# Designing a nanobody against a DUF2442 domain-containing protein

The target was a bacterial DUF2442 domain-containing protein.

Target sequence: MFTEVVKAEYAGGYRVRLWFNDHVEKTVDLENSLRGKVFEPLKNPELFKRFSVKFNTIEWENGADFAPEYLYALPVAD

Starting nanobody, numbered sequentially along the chain: QVQLQESGGGLVQAGGSLRLSCAASGNISSFHSKGWYRQAPGKEREFVAAIHYDGGAIYADSVKGRFTISRDNAKNTVYLQMNSLKPEDTAVYYCASDSIRYWGQGTQVTVSS

All structures and binding effects here were computed rather than measured, and they may be mistaken.

## Trial 1: S99D

The binder's S99, in CDR3, hydrogen-bonded to the backbone of target F55 and lay against target P68. With S99D, predicted binding was far weaker than for the starting design, which remained the incumbent.

The variant had no reliable docked structure. A carboxylate probably suited this hydrophobic spot poorly, being costly to bury and unable to donate a hydrogen bond as a hydroxyl can.

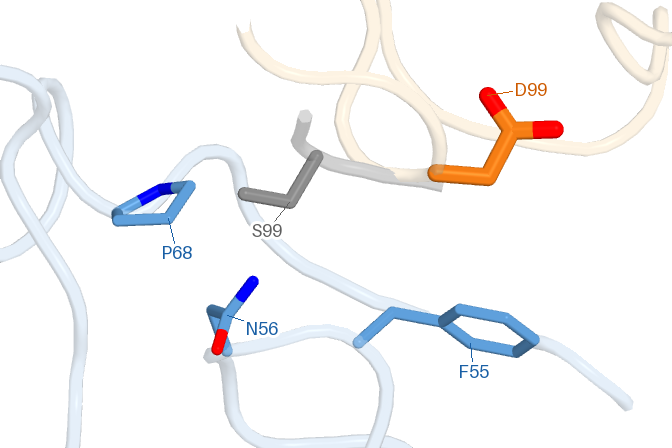
S99D beside target F55, N56 and P68, with the old side chain in gray, the new one in orange and target residues in blue. These views use one predicted model apiece and draw its polar contacts as dashes; the text goes by what most predictions agree on, which may be fewer bonds.

## Trial 2: H32Y

In the binder's CDR1, H32 rested against target E59, G63 and D65. The replacement H32Y was expected to reduce affinity sharply.

No binding arrangement could be assigned with confidence. Tyrosine's longer ring may have fitted badly between the acidic side chains, where histidine offered a compact, polar alternative.

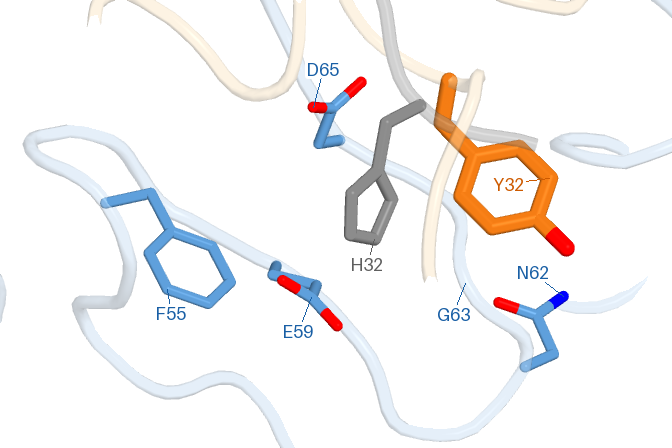
H32Y, laid onto the earlier design's pose, with target F55, E59, N62, G63 and D65.

## Trial 3: Y53I

The binder's Y53, in CDR2, leaned on target V38. Y53I was predicted to be very harmful.

The variant's placement on the target was uncertain. Isoleucine is hydrophobic enough to partner valine, so the difficulty may have been shape: a branched side chain had replaced a flat ring.

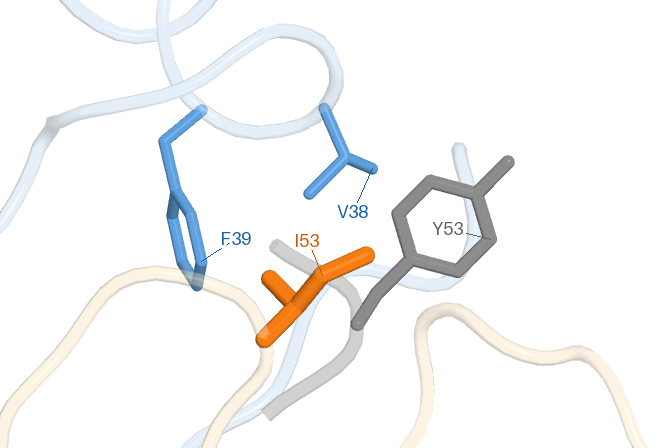
Y53I with target V38 and F39.

## Trial 4: D98A and I100G

In the binder's CDR3, D98 touched target F55 and I100 touched target F2. With D98A and I100G together, predicted binding was much weaker.

No dependable model of the complex emerged. Both replacements removed material next to an aromatic ring, and glycine may also have loosened the loop, but their effects could not be separated.

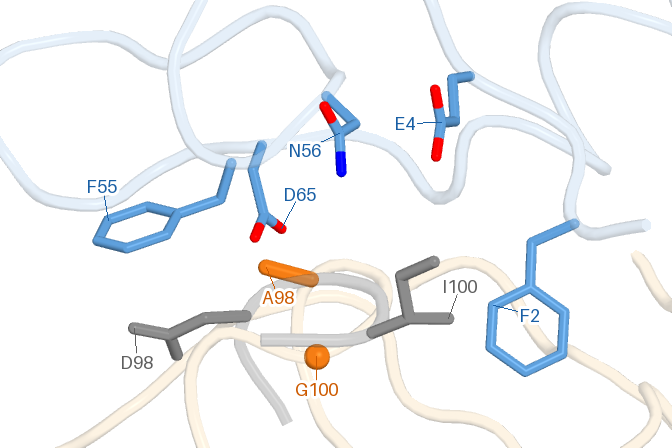
D98A and I100G with target F2, E4, F55, N56 and D65.

## Trial 5: D54R

The binder's D54, in CDR2, sat against target G36 and hydrogen-bonded to the backbone of target K37 and V38. A large loss of affinity was expected from D54R, and the starting design stayed the incumbent.

Arginine's contacts could not be established. It may have lost aspartate's ability to accept backbone hydrogen bonds while bringing positive charge near target R35 and K37.

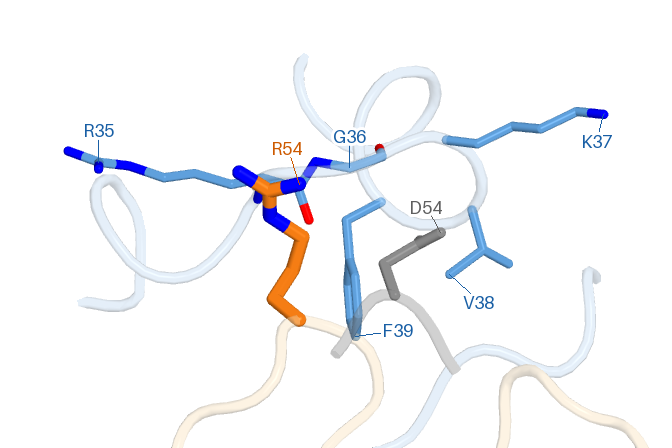
D54R with target R35, G36, K37, V38 and F39.

## Trial 6: H52Q and I100R

The binder's H52, in CDR2, touched target F39, F66, A67 and Y70 and hydrogen-bonded to the A67 backbone, while binder I100 lay against target F2. Together, H52Q and I100R were expected to enhance affinity, and this variant became the incumbent.

Q52 kept the backbone bond and the aromatic neighbours. R100 still met target F2, but added a hydrogen bond to the target's T3 backbone and a salt bridge with its E69. Binder I58 also reached target A73. Arginine's combination of a hydrocarbon stem and a charged tip offered a plausible explanation, although neither replacement was tested alone.

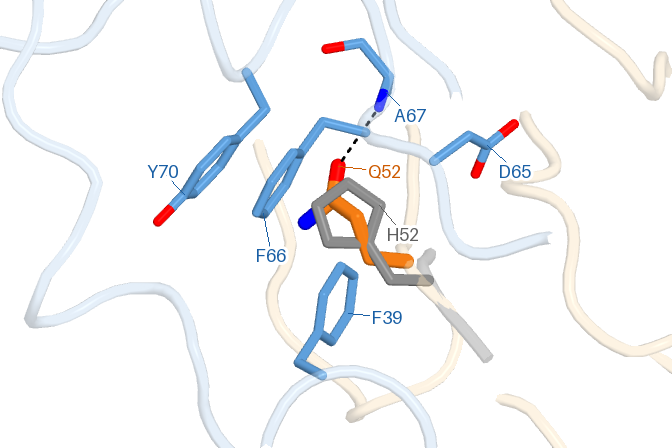
H52Q with target F39, D65, F66, A67 and Y70.

## Trial 7: I58N and R101L

The binder's I58, in CDR2, covered target E69, Y70 and A73, and its R101, in CDR3, rested on target F55. Combining I58N with R101L was predicted to be strongly harmful.

N58 stayed against target E69 and Y70 and bonded to the E69 backbone, but lost A73. L101 still touched target F55. The new hydrogen bond may have been poor compensation for lost hydrophobic packing on this helix, though losing the arginine could also have mattered.

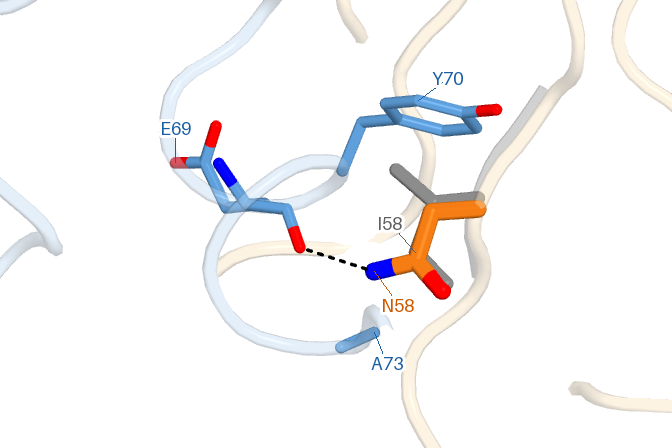
I58N with target E69, Y70 and A73.

## Trial 8: Q52F and R101W

Binder Q52 lay among target F39, F66 and Y70 and bonded to the A67 backbone, while binder R101 touched target F55. Predicted binding became far weaker with Q52F and R101W.

The variant could not be placed reliably. Phenylalanine lacks the hydrogen-bonding ability shared by histidine and glutamine, which may have mattered even among aromatic neighbours. The bulky tryptophan could equally have contributed.

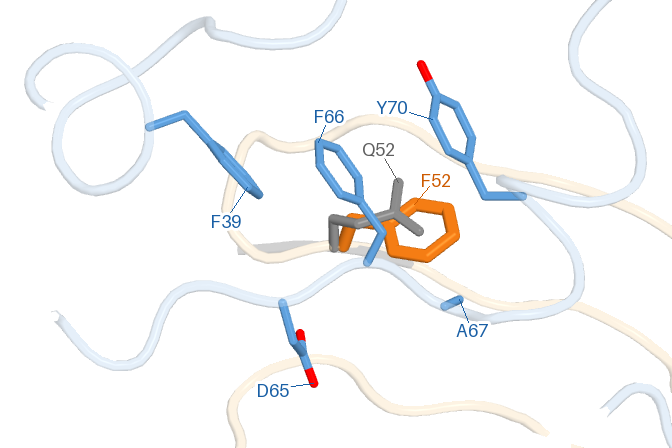
Q52F, laid onto the earlier design's pose, with target F39, D65, F66, A67 and Y70.

## Trial 9: R101S

R101S shortened the binder side chain that rested on target F55. This replacement was expected to reduce affinity.

S101 still touched that ring, and binder H32 gained a hydrogen bond to target E59, so the contacts did not readily explain the loss. Serine may have covered the ring less fully, or arginine's charge may have suited this acidic target.

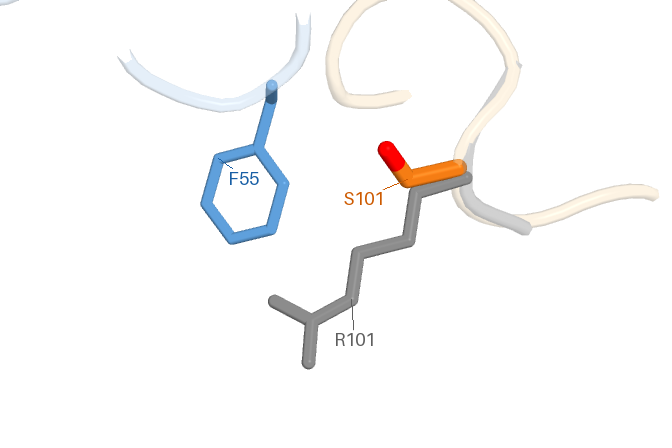
R101S with target F55.

## Trial 10: A50P and Y53Q

In the binder's CDR2, A50 only grazed target A67 and E69, while Y53 lay on target V38. With A50P and Y53Q, predicted binding was weaker.

P50 made contact with target E69, but Q53 merely brushed the target loop from R35 to V38. Binder H32 lost target D65, and binder Q52 lost target F39. Removing the ring probably loosened packing on V38, though proline may also have strained the backbone.

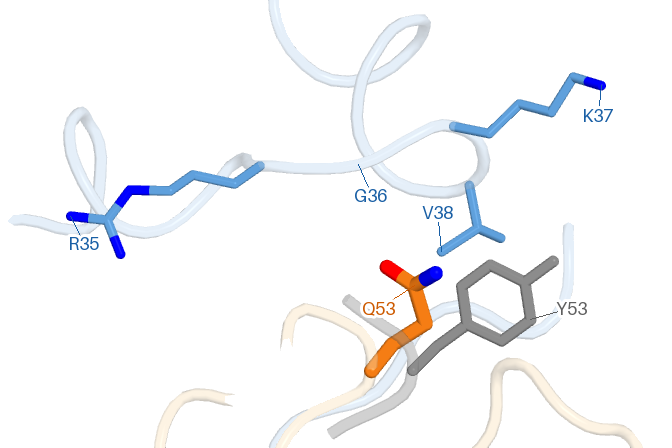
Y53Q with target R35, G36, K37 and V38.

## Trial 11: Y53F and R101P

Binder Y53 and R101 touched target V38 and F55, respectively. The pair Y53F and R101P was predicted to be severely harmful.

F53 retained target V38, whereas P101 had no lasting contact. Binder S99 lost both its bond to the target's F55 backbone and its contact with P68, and binder R100 lost its bond to target T3. This concentration of losses in CDR3 suggested that proline had distorted the loop, although an effect of the missing tyrosine hydroxyl was not excluded.

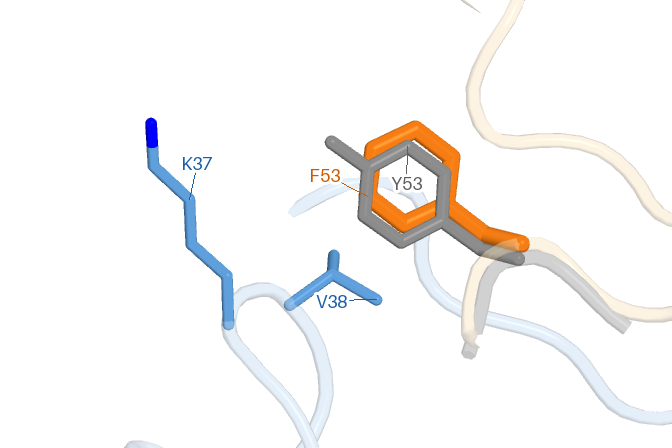
Y53F with target K37 and V38.

## Trial 12: D54W and R101Y

In the incumbent, binder D54 touched target G36 and F39, and binder R101 touched target F55. Together, D54W and R101Y were predicted to be harmless but offered no clear gain, so neither was kept.

W54 spread across target S33, R35, F39, F66 and Y70, while Y101 stayed on F55. The binder's own S33 bonded to the target's A67 backbone, and binder Y53 gained target G36 and F39, though Q52 lost F39. Position 54 evidently had room for a large ring. Its extra contacts either added little or were offset by the other replacement.

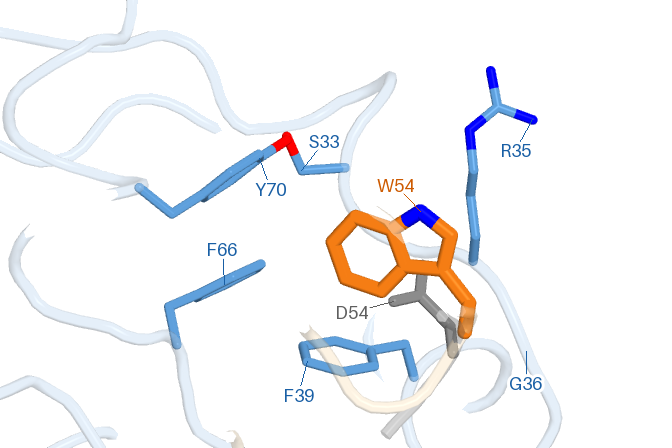
D54W with target S33, R35, G36, F39, F66 and Y70.

## Trial 13: Y53H and D98E

Binder Y53 lay on target V38, and binder D98 on target F55. Y53H with D98E left predicted binding about the same, and the incumbent stayed.

Both contacts survived, but E98 came near the similarly charged target E59. Binder H32 and Q52 lost target D65 and F39, respectively. Histidine's flat ring seemed an adequate substitute for tyrosine, at least in this pairing.

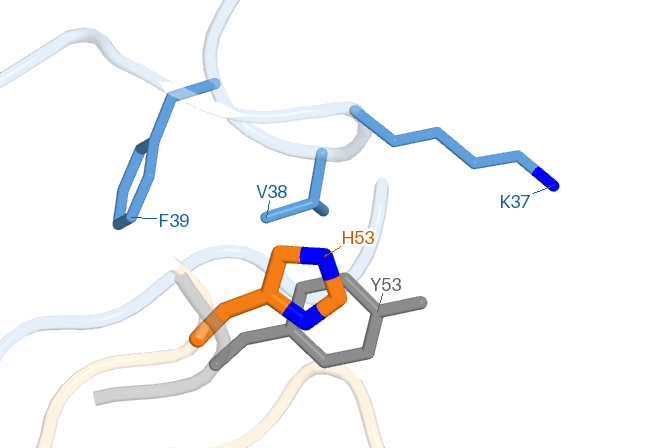
Y53H with target K37, V38 and F39.

## Trial 14: S33T and I58L

The binder's S33, in CDR1, bonded through its backbone to target D65 and touched A67, while binder I58 covered target E69, Y70 and A73. S33T with I58L was expected to reduce affinity greatly.

T33 kept the backbone bond and pressed against target D65, F66 and A67. L58 lost target Y70, and binder Q52 lost target F39. Threonine's extra methyl may have crowded the site, or leucine's different branching may have fitted the helix poorly.

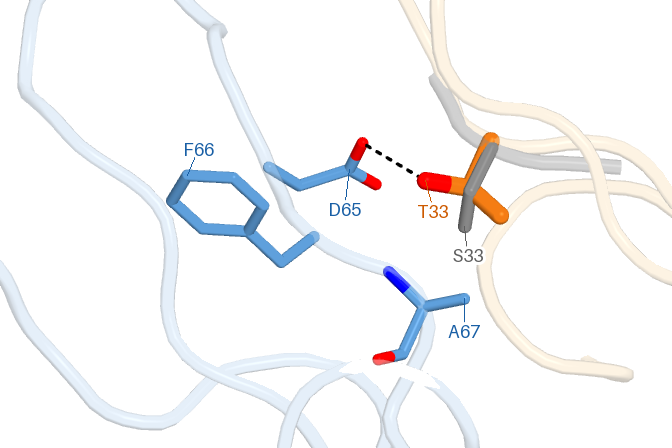
S33T with target D65, F66 and A67.

## Trial 15: D54Q and I58K

Binder D54 met target G36 and F39, and binder I58 met target E69, Y70 and A73. Predicted binding was much weaker after D54Q and I58K.

Q54 kept only target G36, and binder Q52 lost target F39. K58 lost target Y70 and formed no salt bridge despite touching E69. Poorer aromatic packing at either site could have been responsible.

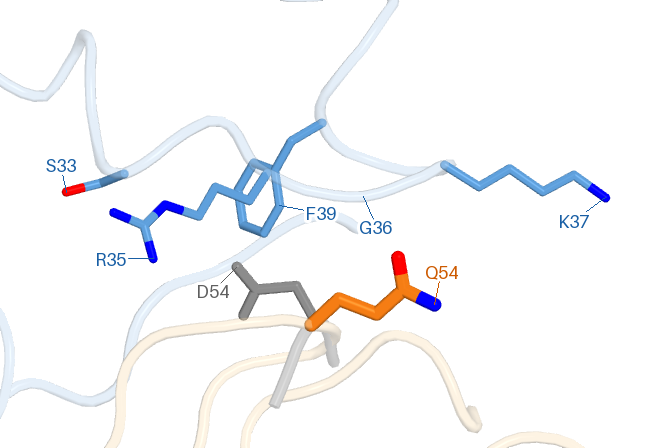
D54Q with target S33, R35, G36, K37 and F39.

## Trial 16: D54I

D54I put a branched hydrophobic residue where the binder's aspartate had touched target G36 and F39. It was predicted to be harmful.

I54 retained target G36, but neither it nor binder Q52 touched target F39. Isoleucine lacked tryptophan's reach, and its branching close to the backbone may have restricted the CDR2 turn.

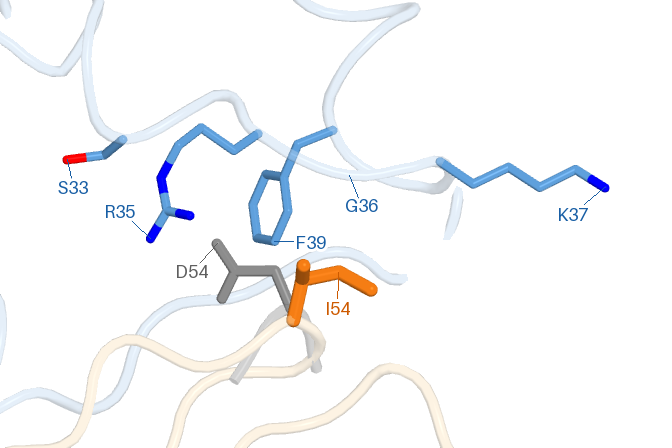
D54I with target S33, R35, G36, K37 and F39.

## Trial 17: D54G

D54G removed the binder side chain that lay against target G36 and F39. Predicted binding was stronger, and the variant became the incumbent, retaining Q52 and R100.

G54 only skimmed target R35, G36 and F39. However, binder Y53 gained target G36 and K37, and binder S33 bonded to the target's A67 backbone. Glycine probably let the turn settle and seat its neighbours more closely. Binder Q52 lost target F39 here too, so that contact was a poor guide to outcome.

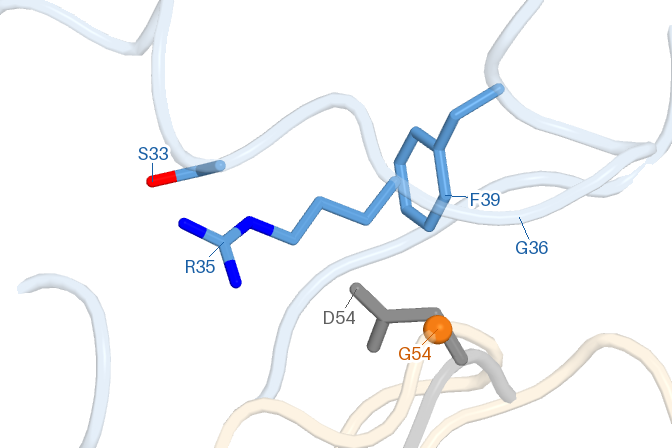
D54G with target S33, R35, G36 and F39.

## Trial 18: S33A and I58V

Binder S33 now bonded to target D65 through both backbone and side chain, and also touched A67 and bonded to its backbone. Binder I58 covered target E69, Y70 and A73. S33A with I58V was predicted to be helpful, and both replacements entered the incumbent.

A33 kept the backbone bond to target D65 and nestled against F66 and A67. V58 gave up target A73 but held E69 and Y70, while binder S99 gained packing on target F55. The smaller side chains may have allowed a closer fit with less polar burial, but neither could be credited separately.

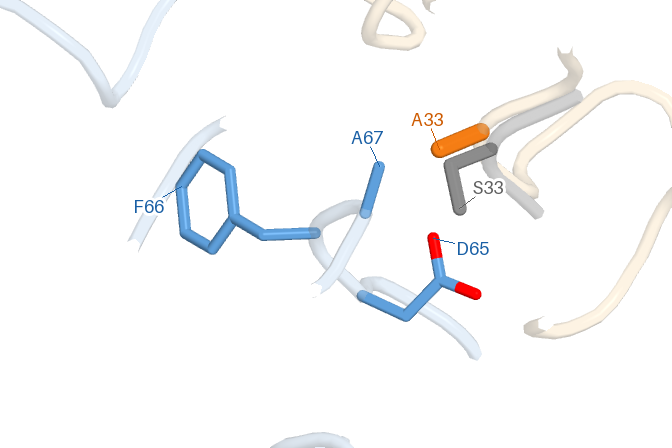
S33A with target D65, F66 and A67.

## What the predictions favored

The best design overall carried S33A, H52Q, D54G, I58V and I100R, and its predicted binding was far stronger than that of the starting nanobody.

Final sequence: QVQLQESGGGLVQAGGSLRLSCAASGNISSFHAKGWYRQAPGKEREFVAAIQYGGGAVYADSVKGRFTISRDNAKNTVYLQMNSLKPEDTAVYYCASDSRRYWGQGTQVTVSS

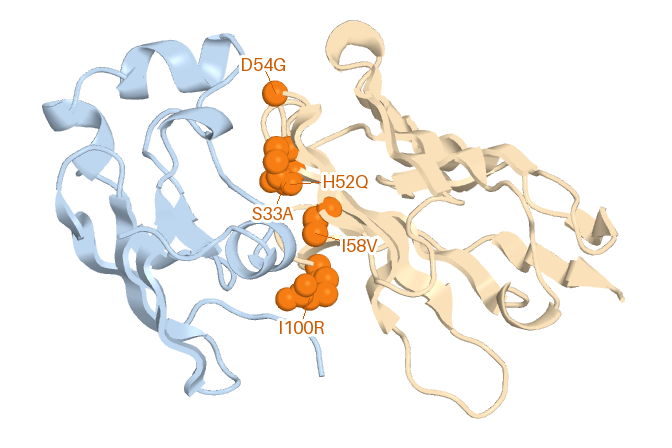
The final complex, with the target in pale blue, the binder in pale orange and side chains that differ from the start as orange spheres.

In this confidently modelled interface, the target's D65–Y70 segment was central. The predictions favored a small residue at binder position 33, bonding through its backbone to target D65, with histidine retained at 32. At binder position 52 they favored a polar side chain able to bond to the target's A67 backbone amid aromatic rings. At 58 they favored valine or isoleucine, hydrophobic and branched near the backbone, against target E69 and Y70.

Along the target's G36–F39 stretch, the preferred arrangement was a flat ring at binder position 53 followed by glycine. In CDR3 it was serine at 99 against target F55 and P68, arginine at 100 spanning target F2, T3 and E69, and a long side chain at 101 on F55, with arginine the best supported. The binder's framework also contributed, though it was never varied: Y37, R45 and W103 surrounded target F2, while Y37 and F47 met E69.

The predictions argued against aspartate at binder position 99, tyrosine at 32, isoleucine at 53, arginine or isoleucine at 54, and serine at 101. Evidence from paired replacements also cautioned against proline at 101, phenylalanine at 52, threonine at 33, asparagine, leucine or lysine at 58, and stripping the side chains from 98 and 100. Overall, they favored close fit and preserved backbone hydrogen bonds over added bulk.